Shaping a minibinder against a NifU N-terminal domain

The surface our binder covers is mostly helical, with a few adjoining loops, and it mixes leucines, alanines and prolines with polar and charged side chains. It belongs to an alphaproteobacterial target, the NIF system FeS cluster assembly NifU N-terminal domain-containing protein. All structures and binding outcomes here are computed predictions, not laboratory measurements.

Target sequence: MQSIYQDQLLALARRVRDNSSLVLSAPSHVAEVNNPVCGDRVLSTIKLENNMIIAAHAEAKGCALCEAGAGLWLDIVVGQNISSLLSYHAALTSWLAGKDDTQISVRFPNGLDSFSPVRPIKNRHKCVTLAFSTADKFKRV

Starting minibinder, 66 residues: SSRDEEDLRIFLELDGMPPEEFAAMLDEADDEEARHMYEVLSSVVKDHPEYAERYRGRLEELKARA

Co-folded model of the target and the binder:
């Protein structure tokens, strides 16, 4: 018997793990974030043209939720500017914390329902949000 | 279902647990609990073989108790 949530979370994680051929050859910016409590790490690279992210890559090392969160980040990042990534980080963090926020200012293309079982597990929220915390850490290469 | 939610919770706990916490938890688990954890984690690896190496050690320890 398989949980639909388990399959959906691991599919997101697999996107990041399978993304070996998508390392950007000429990124314009890089960010790295760590969770020192559990050792999770995300390295994100993007290419900006005219203030828009036209390509993105992420490497995630850690738990399955860290990988799934990085997969969710990859789902939304192309087409955004860095400022809107801050809005995605805030929205995800608030939603995990239990706020029933149907705000239309950000849109997760596949929704957040796959992460519904994580909402009551407060100590795992940072695993999910780690990739989104890169939003204020990008530096020009 | 509530069983699917319990199995996912067990998986997420096992996946996020540091090695020392896993060892302590396993010392306190009864045989039925260890068998259930083994079944959950085995099912993940069966359906997602790319995770086999990540959970190999824990599966070995759980199987020894099951």

Each mutant makes one change to the working design, the best binder so far, and is compared with it. Only a predicted improvement is carried forward.

We begin with H48E, in a binder loop. The histidine hydrogen-bonds to target D7 and rests against target L10. Predicted binding with H48E improves. The glutamate lies against target R14 and R17 and forms salt bridges with both, so a negative charge probably suits this pair of arginines. H48E joins the working design.

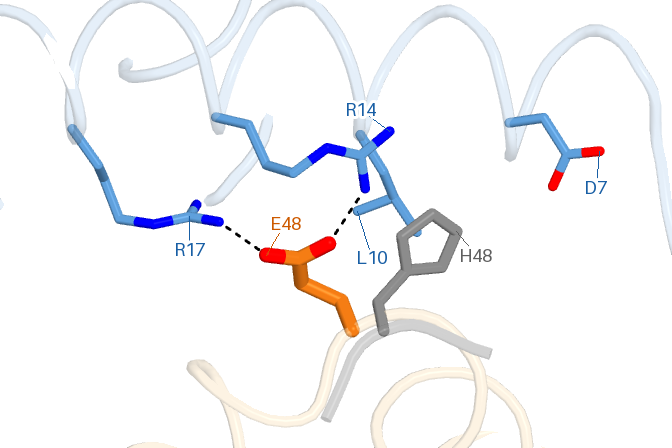
H48E, with the old side chain in gray, the new one in orange, and target D7, L10, R14 and R17 in blue. The close-ups each come from a single predicted structure, whose polar contacts are dashed; the text goes by what most predictions agree on, which may be fewer bonds.

L8F, in the binder's first helix, enlarges a leucine that contacts target Q6 and P117. In the model, it renders the binder stickier toward the target. The ring keeps both partners and adds target Y5 and L9, while binder E5 settles against target Y5 and P117. Covering more of this largely nonpolar patch may explain the gain. We keep L8F.

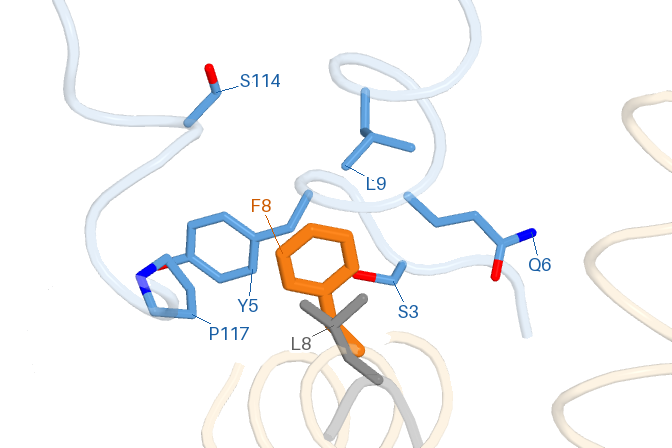
L8F with target Y5, Q6, L9 and P117.

D15S shortens a first-helix aspartate that touches target C63 and A64, hydrogen-bonds to the latter's backbone and pairs with target R124. Compared with the working design, this mutant shows a large loss of predicted affinity. Serine only grazes target C63 and A64, and binder L12 loses its backbone hydrogen bond to target R124. Serine is presumably too short to sustain this network.

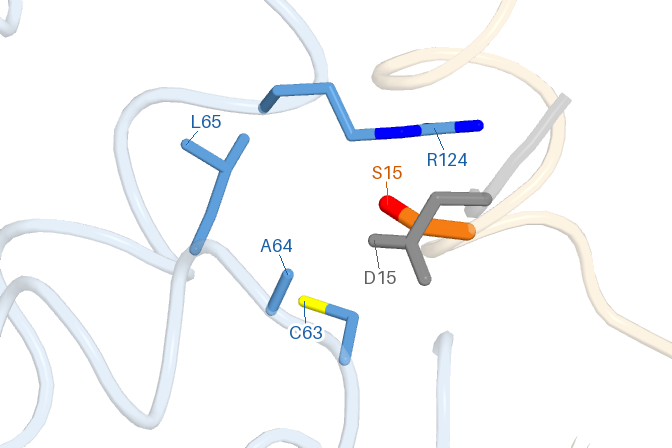
D15S with target C63, A64, L65 and R124.

E50P replaces a fourth-helix glutamate that leans on target R17. No real effect on affinity is expected. Proline leans on the same arginine, and is probably tolerated because the first turn of a helix can do without a backbone amide hydrogen.

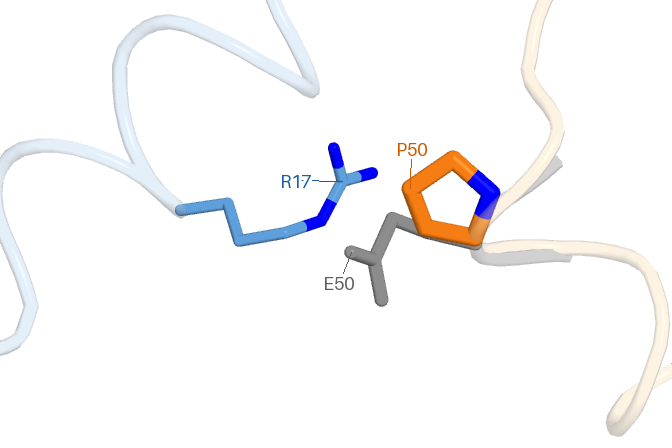
E50P beside target R17.

Next door, Y51T replaces a tyrosine that lies across target L10, A64 and E67 and hydrogen-bonds to that glutamate. When it is introduced, the modelled complex is much weaker. Threonine makes no lasting contact with the target, which suggests that a short side chain cannot span this gap.

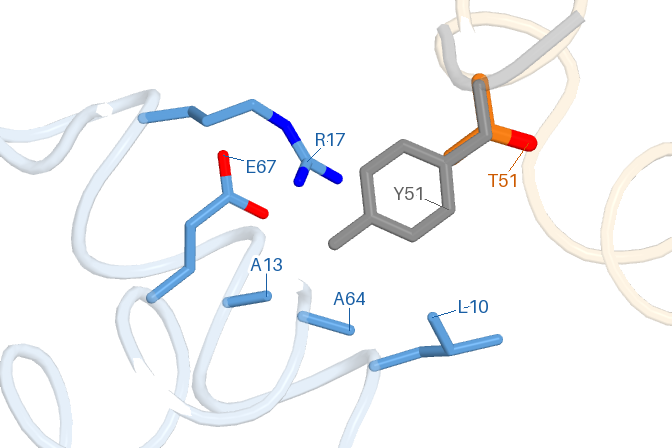
Y51T with target L10, R17, A64 and E67.

E48Y returns to the loop glutamate, which now touches target L10 as well as bridging target R14 and R17. The change is predicted to render the binder less potent at binding. Tyrosine still contacts target L10 and R14 and gains a hydrogen bond to the backbone of target D7, but this apparently cannot replace the glutamate's charge pairing.

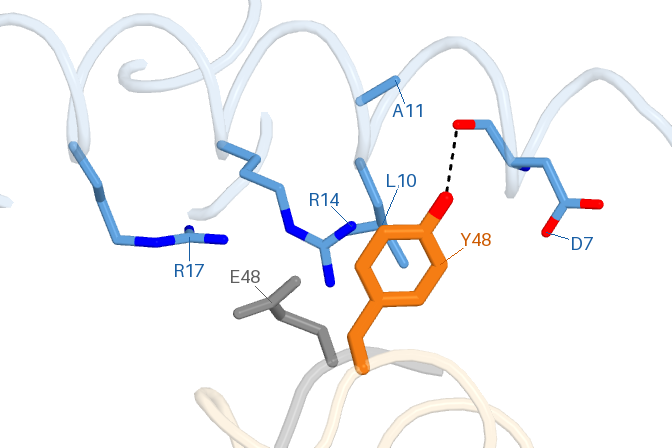
E48Y with target D7, L10, R14 and R17.

V44H, in the third helix, replaces a valine that sits against target Q6. Computed binding worsens sharply. Histidine gives up that contact and merely brushes target L10, and binder E5 comes away from target Y5 and P117. A larger, polar ring probably fits poorly in the valine's space.

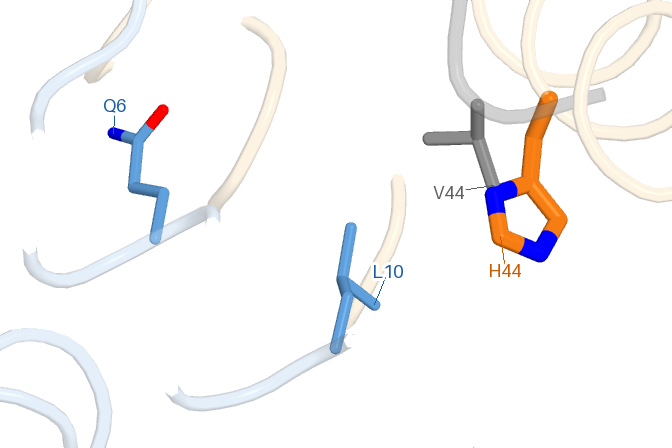
V44H with target Q6 and L10.

One turn earlier, V40A trims a valine that has no stable contact with the target. It leaves the binder less sticky in the prediction. Alanine makes no stable contact either, but binder E5 and F8 both lose target P117. The valine may act indirectly, supporting the fold that positions them.

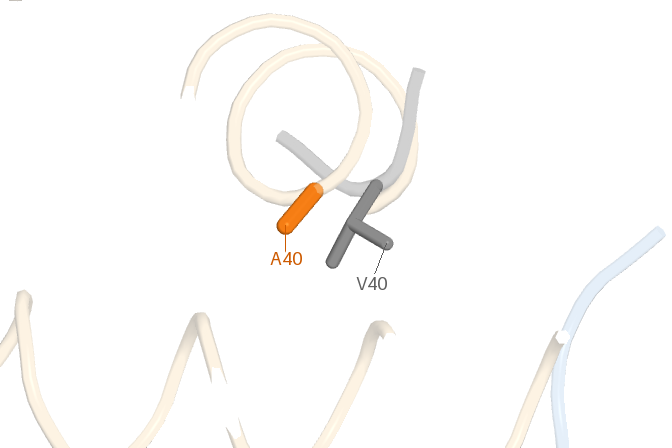
V40A, with no target residue near enough to draw.

D47N neutralizes a third-helix aspartate that hydrogen-bonds to target Q6, touches target L10 and sits near the like-charged target D7. Against the working design, the mutant shows a loss of predicted affinity. Asparagine turns to target Q2, and binder S43 also loses its hydrogen bond to target Q6. Those bonds seem to be worth more than relief from charge repulsion.

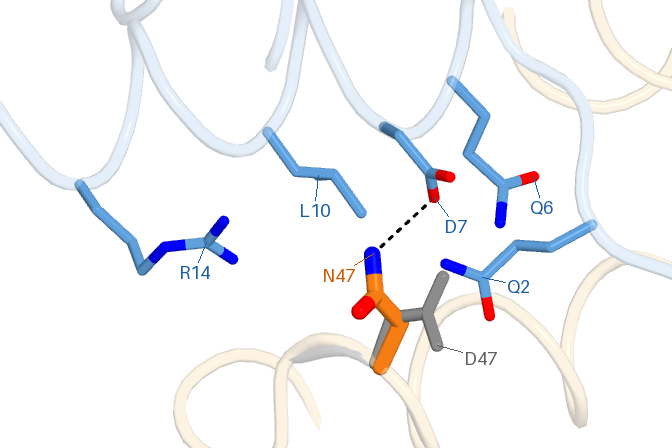
D47N with target Q2, Q6, D7 and L10.

G16A adds a methyl group to a first-helix glycine that only just reaches target R124. The expected effect on affinity is beneficial. Alanine touches that arginine just as lightly, and binder D15 actually loses its salt bridge to it, so the contacts do not explain the gain. Alanine's greater preference for helices is one possibility. G16A joins H48E and L8F in the working design.

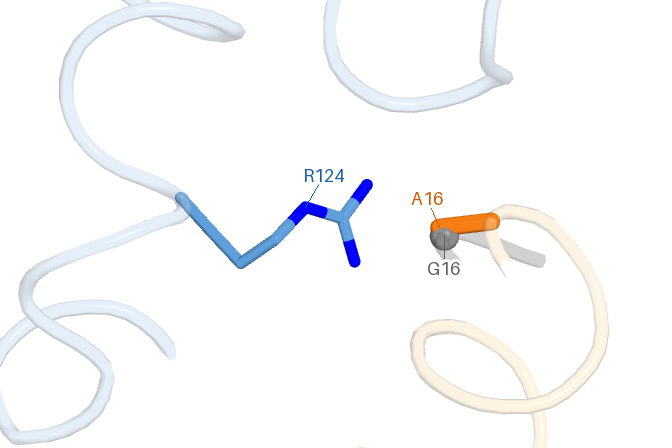
G16A beside target R124.

E13Q removes the charge from a first-helix glutamate that skims target R124. With it, the predicted complex is essentially no different. Glutamine skims the same residue, suggesting that the charge contributes little.

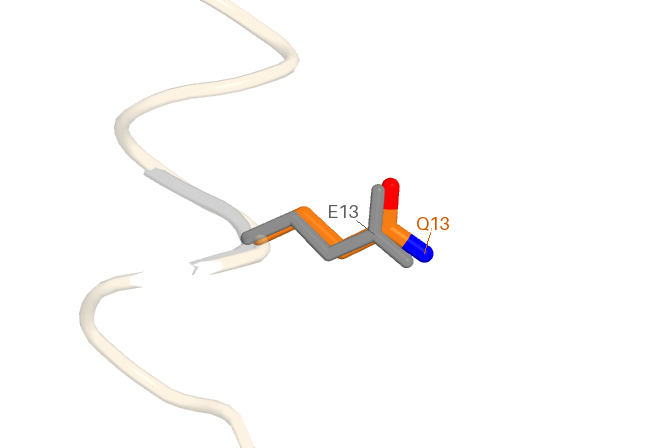
E13Q, with no target residue in drawing range.

L12F enlarges a first-helix leucine that nestles against target L65 while its backbone hydrogen-bonds to target R124. It is predicted to make the binder far less potent at binding. The mutant cannot be placed reliably on the target, so there are no new contacts to read. The ring may simply be too bulky.

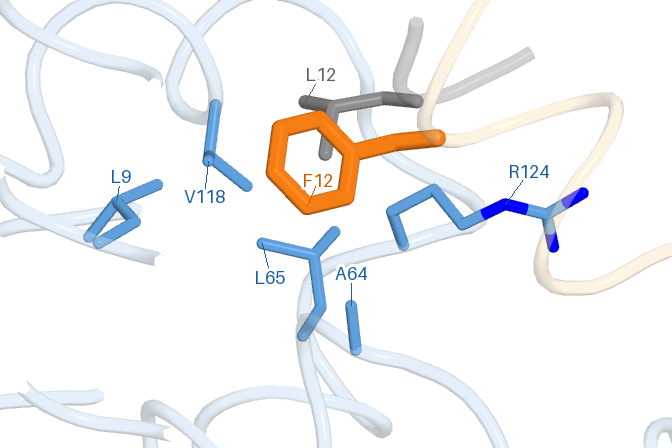
L12F with target L9, A64, L65, V118 and R124.

P18T alters a loop proline that does not steadily engage the target. Predicted binding holds. Threonine stays out of the interface too, which is probably why the change matters so little.

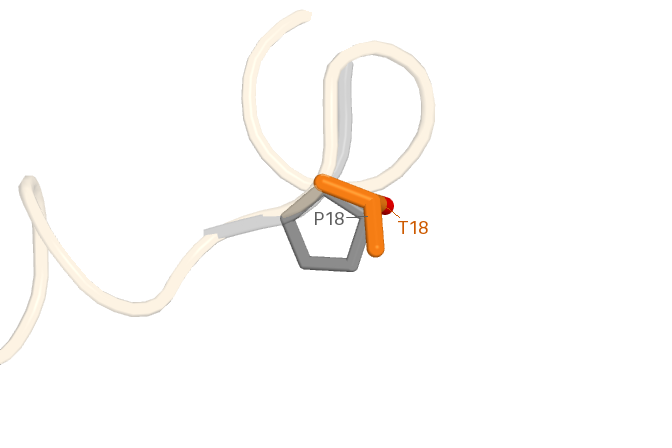
P18T, with no target residue close enough to show.

Y51K revisits the tyrosine that contacts target L10 and A64 and hydrogen-bonds to target E67. The modelled binder becomes less sticky. Lysine forms a salt bridge with target E67, but binder R54 loses its own, and the ring's contacts vanish. Reaching the glutamate seems insufficient without also covering the nonpolar surface beside it.

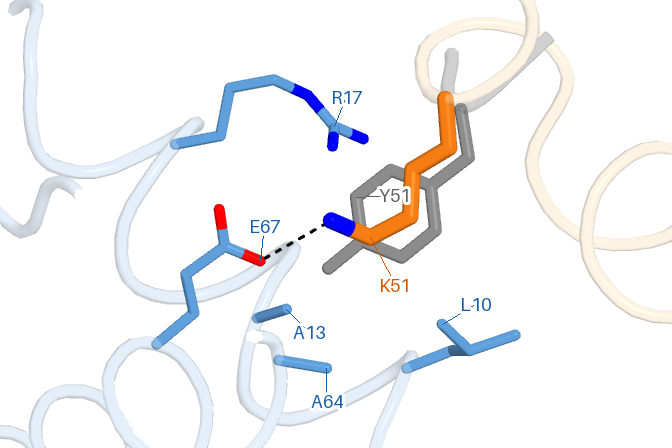
Y51K with target L10, R17, A64 and E67.

E13I puts a branched, nonpolar side chain in place of the glutamate that skims target R124. Relative to the working design, computed affinity is about unchanged. Isoleucine makes the same glancing contact. With charged, polar and nonpolar residues faring alike, this position appears permissive.

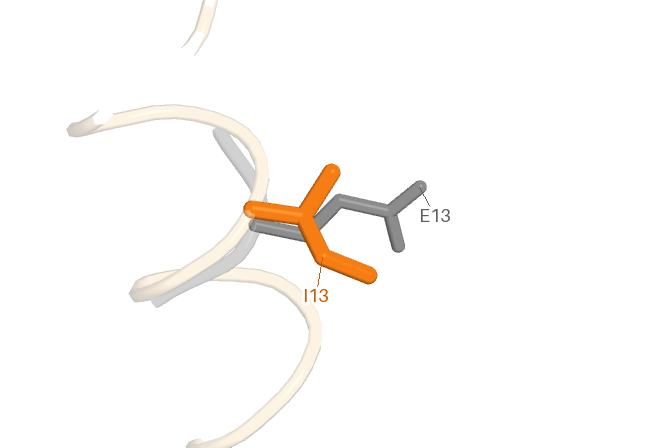
E13I, with no target residue near enough to include.

R54T replaces the fourth-helix arginine that forms a salt bridge with target E67. The predicted effect on affinity is strongly detrimental. Threonine finds no steady partner, and a new salt bridge between binder E50 and target R17 does not compensate. Both length and positive charge likely matter here.

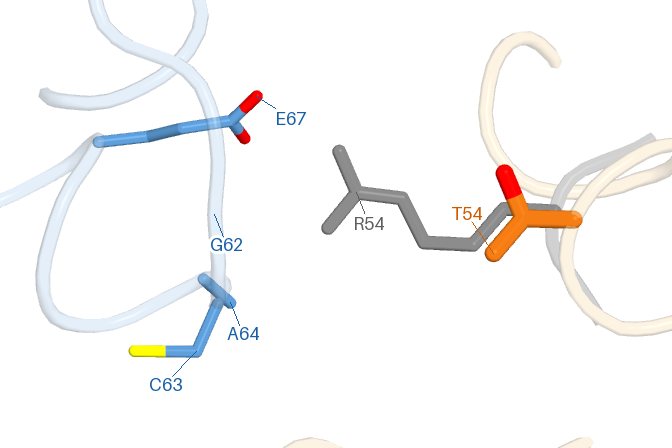
R54T with target G62, C63, A64 and E67.

F11R exchanges a first-helix ring resting on target A64 for a long, positive side chain. When it is introduced, the computed complex is far weaker. The binder adopts a different pose, with the arginine paired to target E67 but close to the like-charged target R17. The original arrangement probably depends on a nonpolar residue here.

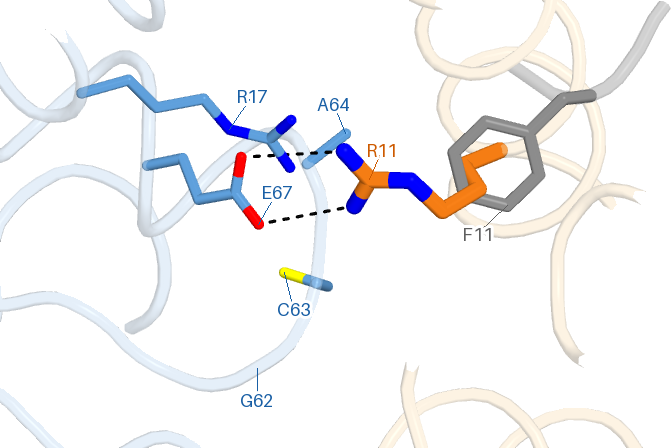
F11R, with the old binder laid onto the new pose, near target R17, A64 and E67.

F8V shrinks the ring that covers target Y5, Q6, L9 and P117. The binder is predicted to be neither more nor less potent at binding. Valine loses target L9 but keeps the rest, and binder F11 picks up target L10. An aromatic ring thus seems dispensable, and contact with target Y5, which the original leucine lacked, may count for more. The working design retains phenylalanine.

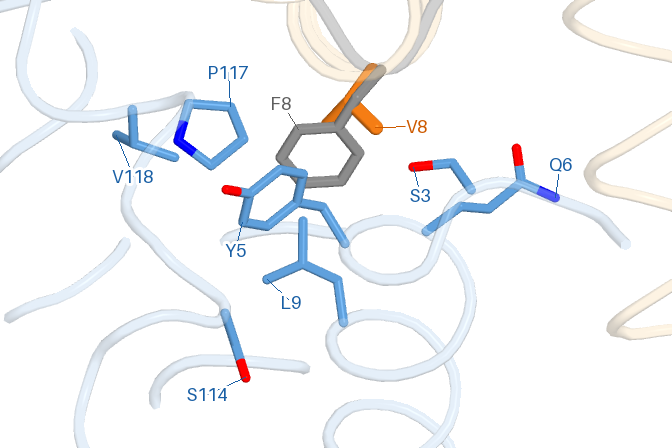
F8V with target Y5, Q6, L9 and P117.

R9D reverses the charge of a first-helix arginine lightly touching target P117, P120 and I121. Predicted binding worsens greatly. Aspartate brushes only target P117, which binder E5 no longer contacts. Such faint contacts hardly explain so large a loss, though another acid might destabilize an already acidic helix.

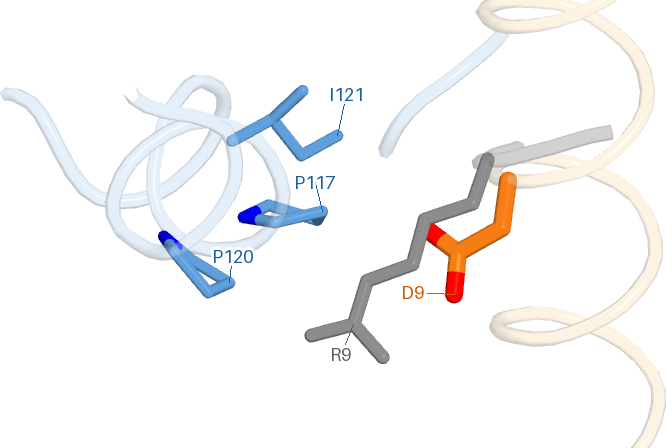
R9D with target P117, P120 and I121.

The best design overall carries L8F, G16A and H48E. It is predicted to bind far better than the starting design, and its interface is modelled with confidence.

Final sequence: SSRDEEDFRIFLELDAMPPEEFAAMLDEADDEEARHMYEVLSSVVKDEPEYAERYRGRLEELKARA

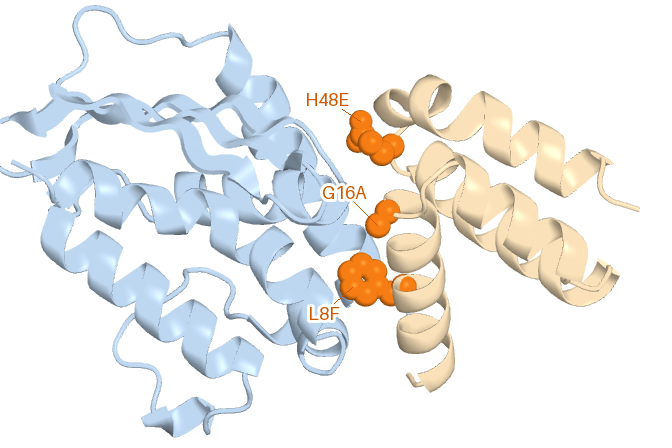
The whole final complex, with the target in pale blue, the binder in pale orange and the changed side chains as orange spheres.

What does this target want from a binder? Along the first helix, the predictions favor phenylalanine or valine at position 8 against target Y5 and P117, phenylalanine at 11 on target A64, and leucine at 12 on target L65. They also favor aspartate at 15, hydrogen-bonded to the backbone of target A64, and alanine over glycine at 16. Further along the binder, they favor a compact valine at 44 and aspartate at 47 around target Q6, glutamate at 48 for target R14 and R17, tyrosine at 51 spanning target L10, A64 and E67, and arginine at 54 for target E67.

Binder positions 13, 18 and 50 tolerate the changes tried. The predictions argue against shortening the side chains at 15, 51 or 54, adding bulk at 12 or 44, placing a positive charge at 11 or 51, and neutralizing 47 or 48. They also favor keeping binder R9 and V40, even though these scarcely meet the target.